# Fitting a nanobody to the loops of a nitrite reductase subunit

How can a binder grip a surface where glutamates, which are costly to take out of water, lie among small hydrophobic side chains and exposed backbone? A patch of loops posed this problem on the target, the small subunit of an NAD(P)H-binding nitrite reductase from Actinomycetes.

Target sequence: MTTSTPPIPTTPTQAGPDIEPAWTAVCRYEELAPERGVAALVGGTQVALFRAYDGRLYAIGNQDPFTGAWVLSRGIVGTRGPRPTVASPLHKQVFDLGTGECLDEEGVAVPVYEIRERAGTVEVKVA

Starting nanobody: QVQLVESGGGLVQAGDSLRLSCAASGRTFNFVAMGWFRQALGKEREFVAVIMLVGNKTYYTDSVKGRFTISRDNAKNTVYLQMNSLKPEDTAVYYCARTTVGNVRLFRRGLGADYWGQGTQVTVSS

The predicted pose of the binder on its target:
């Protein structure tokens, strides 16, 4: 007497507990003024969005890490060398929009989020 | 949601080493720093070490400098604390913490951390 043994699942078919973050539509690309920031609430996270003069998009956390105030979207966009930047409106500390590092003080940074334009829609990916 | 799970604690003799691990799961791609705090019985929780994700810069409380090393593994979303030359005064519950607002001065004071692990006990006998 022989019986077939059902196959045993042997490999995970999905990643572990980490779930891939999803892209969230936040606005139309043409609604973003060059060199100006806007604040958006994306999945419970307050994000500062910037469209640089050359059309590139950047997304960082909106909270100023020196004061705790949610103001970086109101900062002054600029450059420091080849780096796109925003200066906080409160105390003028400058953040690299690509990396999130504060360029004026070691040990200070803001989160950076992926951002893209797809068919005229700006999308942001948060965790 | 974010979950931080510590492991690697235990009972050891003075002079021994331990390596603590903190595995982060869930939506973790947007934090700027992770670090370790500890709380001895009857004392307030104190800062131990932190690693900034940008540049992998590390900062330590004075009492552990030269003995403890914080590091990270981006592929596994895991931060480690290598603890060498352990002393009885290192006995504590060790907590992993994460922040999306990276200011080391605030983090050292226990401020700005938005998620905490459940803790892992380290006991160092003389």

All structures and binding effects described here were computed by a model, and none was measured. Numbering runs sequentially along each chain, not by an antibody scheme, and residues are the nanobody's unless marked as the target's. Each candidate was made from the best design so far, called the parent.

## CDR1 and the tip of CDR3

The first candidate combined R27N and N30Y in CDR1 with G102N in CDR3, and predicted binding was far weaker. In the parent, R27 lay against target A127 and N30 against target Y113, while G102 made a backbone hydrogen bond with target A109. The candidate could not be placed reliably, so the cause remained unclear.

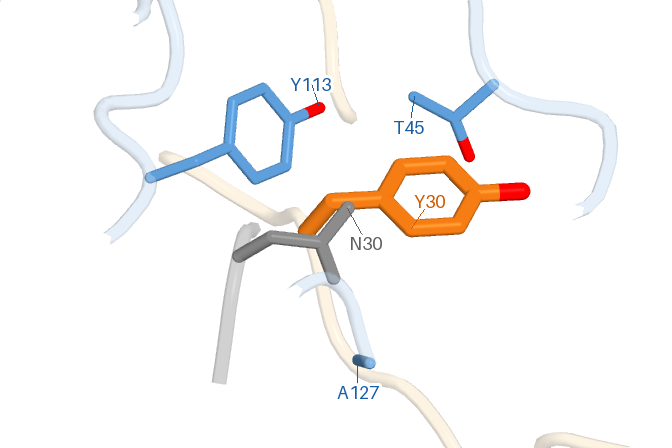
N30Y laid onto the parent's pose near target T45, Y113 and A127, with the old side chain gray, the new one orange and the target blue. In every panel, a dashed line is a polar contact in that particular model; a bond that most other predictions lack is treated as absent in the text.

With N56D, R105K and L106R, computed binding went up, and this candidate became the parent. In CDR3, K105 kept the arginine's salt bridge with target E105, and R106 only grazed target P65, as leucine had. Position 56 in CDR2 had no lasting contact either way, so the contacts did not explain the gain.

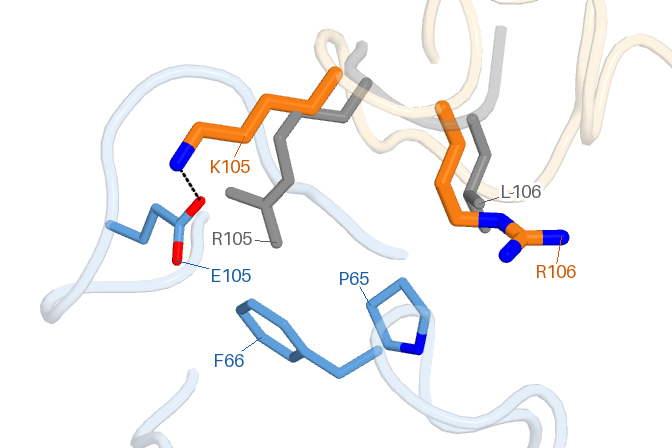
R105K and L106R near target P65, F66 and E105.

N30L, V32Y, Y59Q and V101L made the nanobody far less likely to bind, by the model. V32 had rested on target A109, V110 and P111, and Y59 had hydrogen-bonded to target E106. No trustworthy pose emerged, but tyrosine may have been too large for the valine's place.

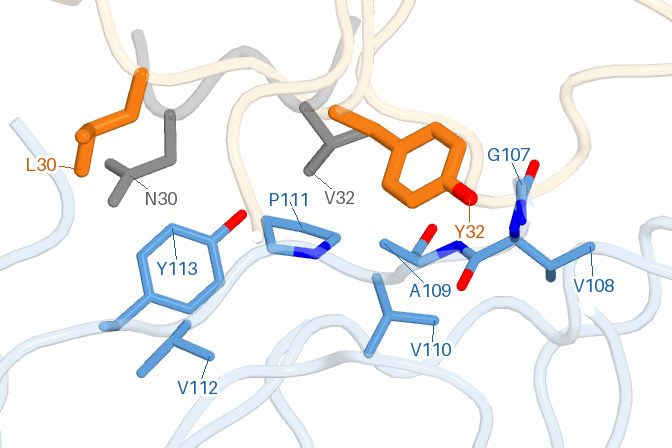
V32Y and N30L on the parent's pose, beside target G107 through Y113.

## Around the target's P65 and G107

N30S, M52L, N103Y and A113I left predicted binding about the same, and the parent was kept. S30 still met target Y113, L52 held target G107 but lost V108, and position 113 stayed off the interface. Y103 traded a hydrogen bond to the backbone of target P65 for packing against target F66 and V108, possibly an even exchange.

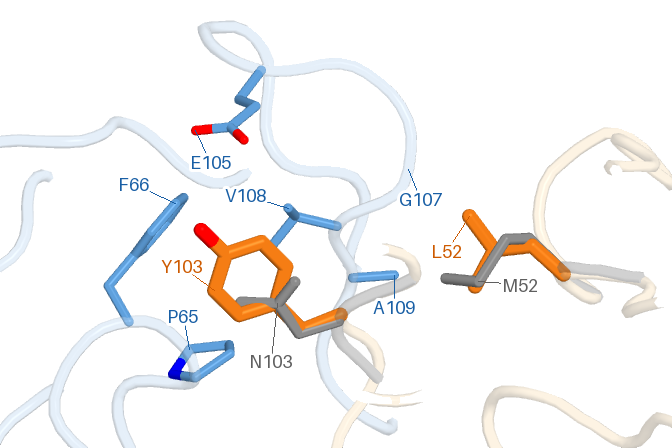
N103Y and M52L near target P65, F66, G107 and V108, with the parent laid onto the new pose.

With M52L, D56N, V101F and L111K, the modelled interface deteriorated sharply. F101 reached target Q63 as well as P65, but L52 again lost target V108 and the nanobody shifted. Positions 56 and 111 made no stable contact, and M52L had just been tolerated, so the bulky ring was a plausible cause.

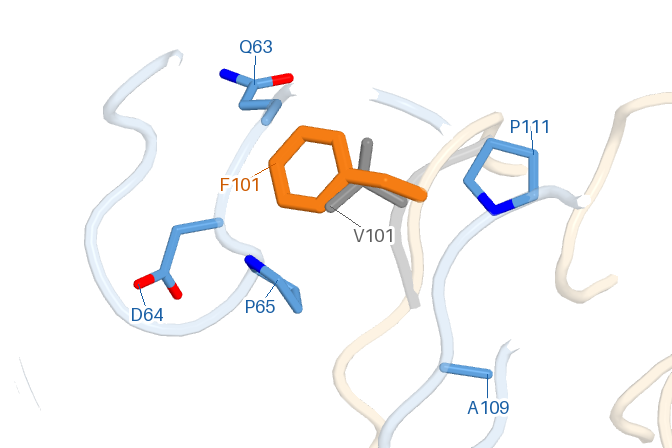
V101F beside target Q63, D64 and P65.

Y59Q, V101H and N103R lowered computed binding. Q59 and H101 lost hold of the target, and R103 leaned on target P65 without the former hydrogen bond. The pose moved and the salt bridge from K105 to target E105 broke, showing that replacements can cost contacts at unchanged positions.

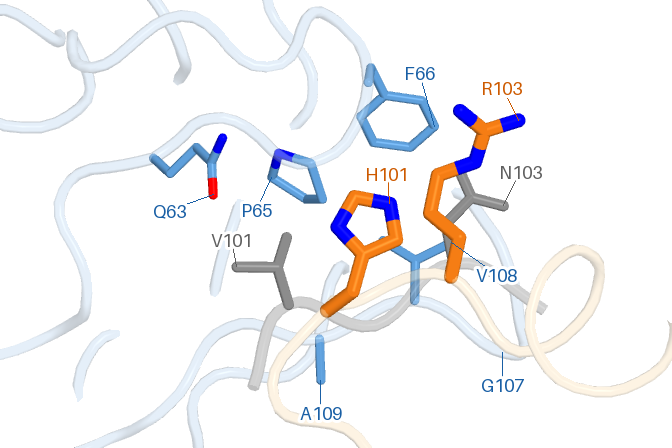
N103R and V101H near target Q63, P65 and F66.

## CDR2 and the target's glutamates

Predicted binding was much weaker with V54L, K57D, Y59F and R106W, and no dependable pose was found. K57 had formed salt bridges with target E101 and E106, which an aspartate would probably repel. Phenylalanine also lacked the hydroxyl that Y59 could offer target E106.

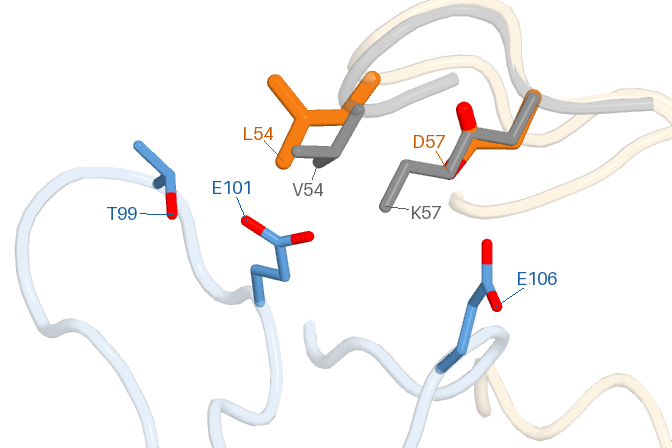
V54L and K57D on the parent's pose, near target T99, E101 and E106.

## The target's C-terminus and the loop leading toward it

R27W, T28V and M52T sent computed binding far down. R27 had touched target A127, M52 had covered target G107 and V108, and T28 had no regular partner. A short threonine might not reach that nonpolar patch, though the candidate's placement was too uncertain to tell.

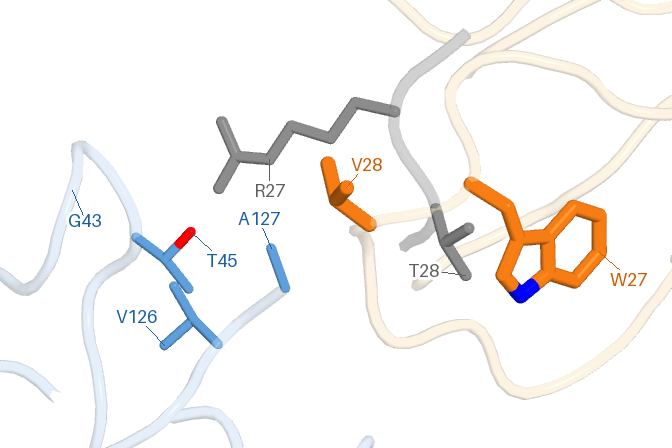
R27W and T28V on the parent's pose, near target G43, V126 and A127.

The next candidate carried F29S, T100N, F107I and A113V, and the modelled interface improved, making it the parent. S29 brushed target V126 and A127, where phenylalanine had made no consistent contact. N100 stayed at the edge of target P111, and positions 107 and 113 remained unengaged. Such faint changes left the gain largely unexplained.

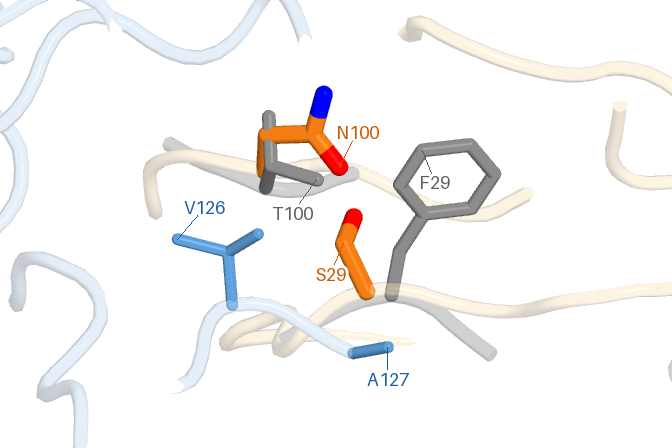
F29S and T100N, with target V126 and A127.

Y59V, N100G and V101Y weakened predicted binding. Y101 spread over target G61, Q63, V110 and P111 and hydrogen-bonded to the backbone of target N62 and Q63, while G100 only skimmed the surface. V59, however, lost the hydrogen bond and packing with target E106, which may have outweighed the added contacts.

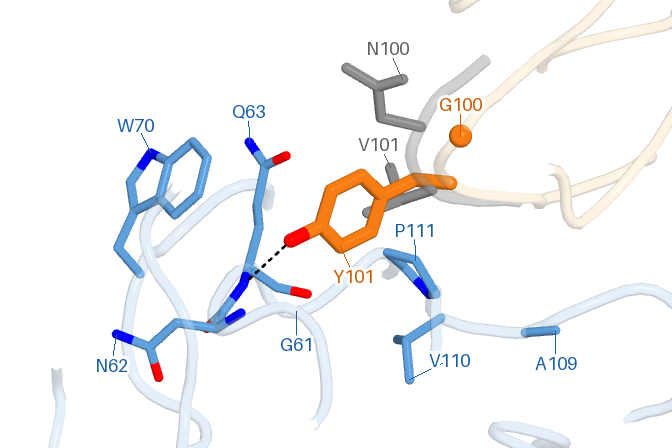
V101Y and N100G among target G61, N62, Q63, V110 and P111.

Computed binding fell steeply with S29R, Y59E and G102L. R29 gained a salt bridge with target E114, and L102 kept the backbone bond to target A109. But E59 let go of target E106, perhaps through charge repulsion, and in the altered pose N30 lost its hydrogen bond to the backbone of target V112 and its contact with target Y113.

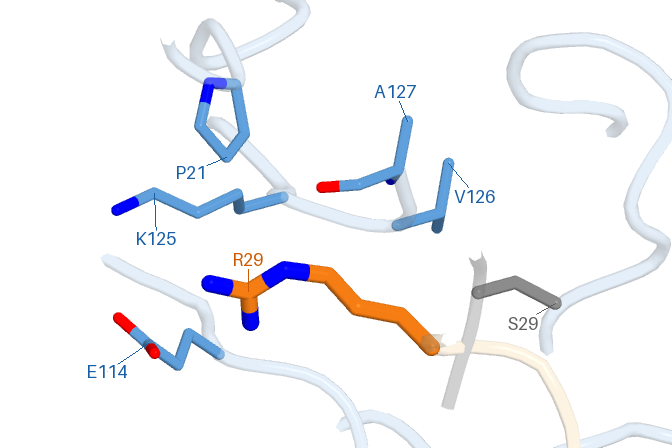
S29R near target E114, V126 and A127.

A candidate with S29F, G102A and N103Y was much less likely to bind, by the model. F29 met target P21, A102 preserved the backbone bond, and Y103 again swapped its hydrogen bond for packing. Elsewhere, N30 lost its bond to target V112 and V101 left target Q63. One reading is that a large residue at 29 disturbed its neighbor.

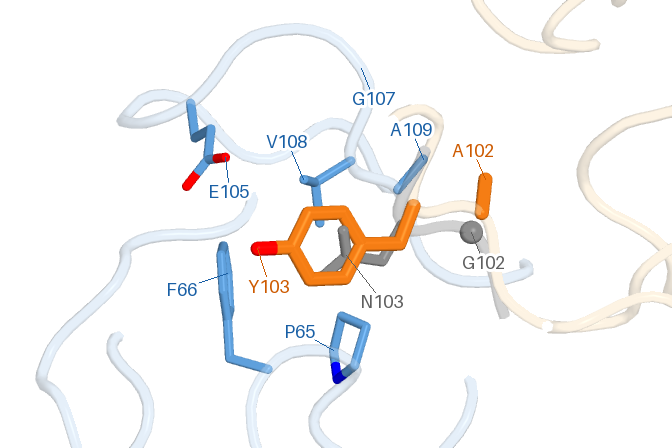
N103Y and G102A near target F66, V108 and A109.

N30I, G102V and R106Y made predicted binding far weaker, leaving no credible pose. Isoleucine had no polar side chain to replace the bond from N30 to target V112, and a branched valine may have crowded the backbone pairing with target A109. R106 had been only marginally involved.

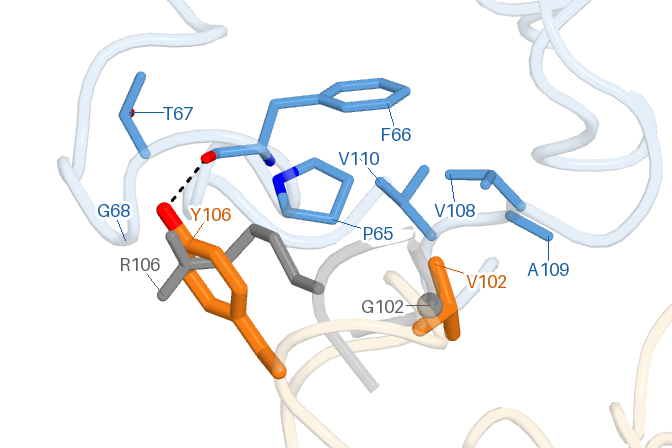
G102V and R106Y on the parent's pose, near target P65, F66 and A109.

After S29E, N100H and K105Y, the modelled interface deteriorated greatly. E29 found no partner, H100 made only glancing contact, and uncharged Y105 could not keep the salt bridge with target E105. The nanobody also moved, separating V32 from target A109 and M52 from target V108, which suggested that the charge pair had helped to position it.

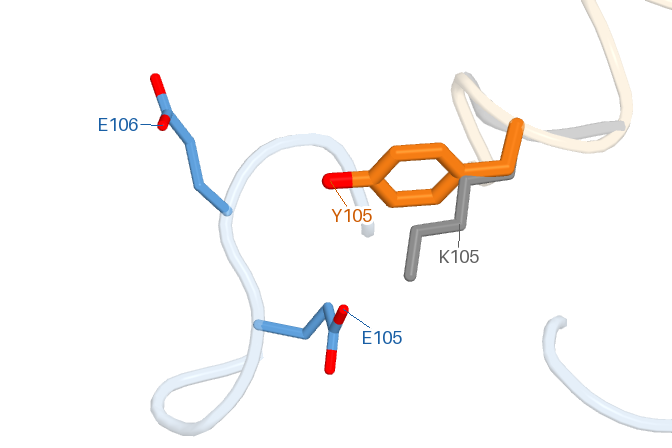
K105Y beside target E105 and E106, with the parent laid onto the new pose.

R27H, S29I and R106Y brought a large drop in computed binding, and the model could not settle on a pose. The old residues had only light contact with target V126, A127 or P65, too little to account for the loss.

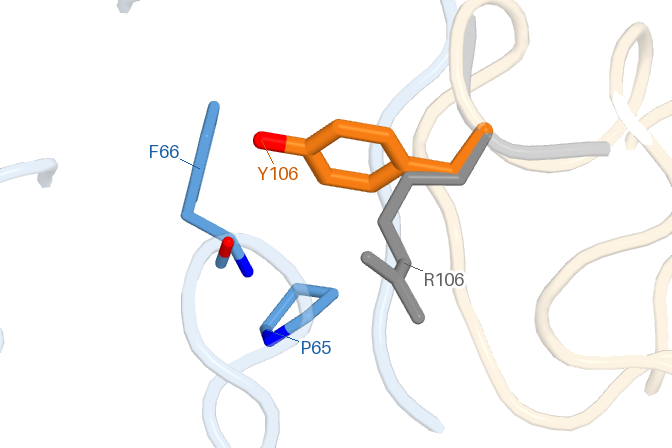
R106Y on the parent's pose, near target P65 and F66.

## CDR2 and CDR3 along the target's G107 to A109

With M52L, L53S and T99G, predicted binding was stronger, and the candidate became the parent. L52 kept target G107 and gave up V108, while V54 gained target A109. Neither S53 nor G99 held the target directly. Since M52L had appeared before without a gain, they may have helped by adjusting loop shape.

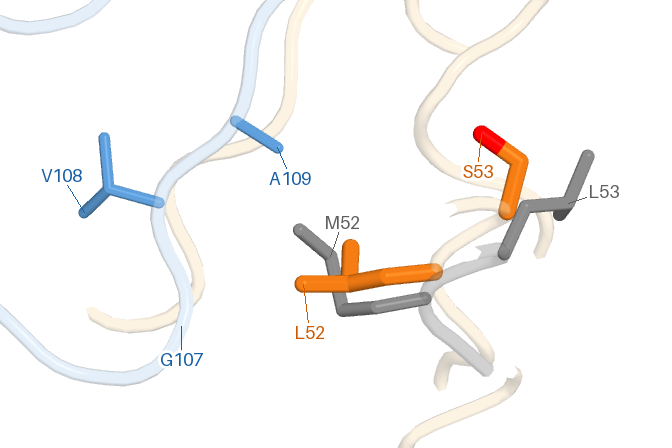
M52L and L53S near target G107, V108 and A109.

V101L, G102A and N103Y left computed binding essentially unchanged, so the parent stayed. L101 added target V110, A102 kept its backbone bond while packing against target A109, and Y103 lay on target F66 and V108. In return, the bond to target P65 and the contact of V54 with target A109 disappeared. G102A and N103Y had fared poorly alongside S29F, which pointed toward position 29 as the earlier problem, although the parents differed.

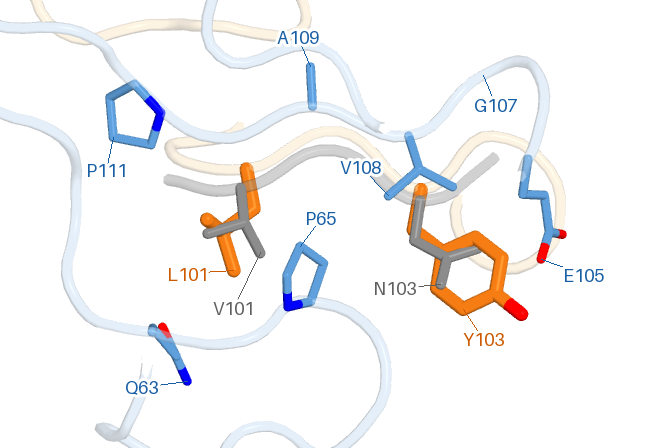
V101L and N103Y near target Q63, P65 and V108.

R27F, L52W and Y59W made binding far less likely, by the model. F27 lost the hydrogen bond that R27 now made to the backbone of target G43. Both tryptophans touched target G107, but target E106 lost its hydrogen bond from position 59 and its salt bridge with K57, perhaps because the larger rings crowded that polar cluster.

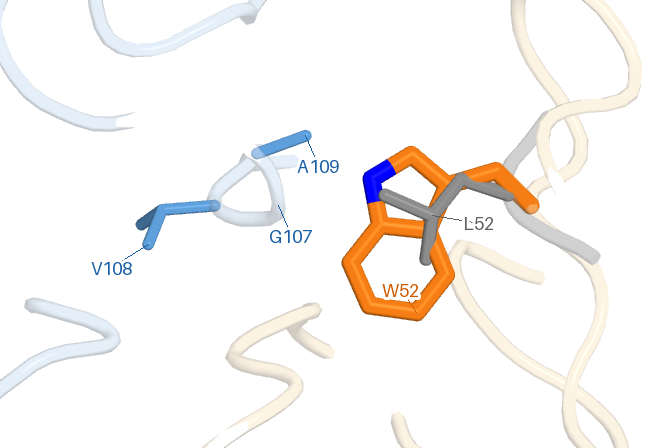
L52W beside target G107, V108 and A109.

## The whole interface

The best design carried F29S, M52L, L53S, N56D, T99G, T100N, R105K, L106R, F107I and A113V, and its predicted binding was far stronger than that of the starting nanobody.

Final sequence: QVQLVESGGGLVQAGDSLRLSCAASGRTSNFVAMGWFRQALGKEREFVAVILSVGDKTYYTDSVKGRFTISRDNAKNTVYLQMNSLKPEDTAVYYCARGNVGNVKRIRRGLGVDYWGQGTQVTVSS

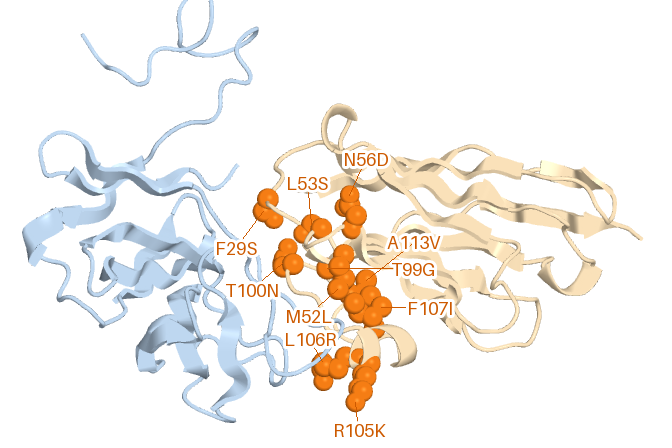
The final complex, with the target pale blue, the nanobody pale orange and side chains that differ from the start as orange spheres.

Replacements always came in groups, so preferences at single positions remain inferences. The predictions favored a CDR3 that paired its backbone with the target's, G102 with target A109 and V104 with target G107. Around that pairing they favored positive charges, K57 for target E101 and E106 and K105 for target E105, plus a hydrogen-bonding tyrosine at 59. Modest nonpolar side chains at 32, 52, 54 and 101 supplied the packing, while polar R27, N30 and N103 bonded to the backbone of target G43, V112 and P65, respectively. Alanine at 102 and tyrosine at 103 were tolerated in some settings.

The predictions argued against replacing R27 or Y59, removing the positive charge at 57 or 105, placing aromatic rings at 32, 52 or 101, and going larger than serine at 29 or alanine at 102. The computed gains came from candidates that kept the central chemistry and mostly changed residues at its margins.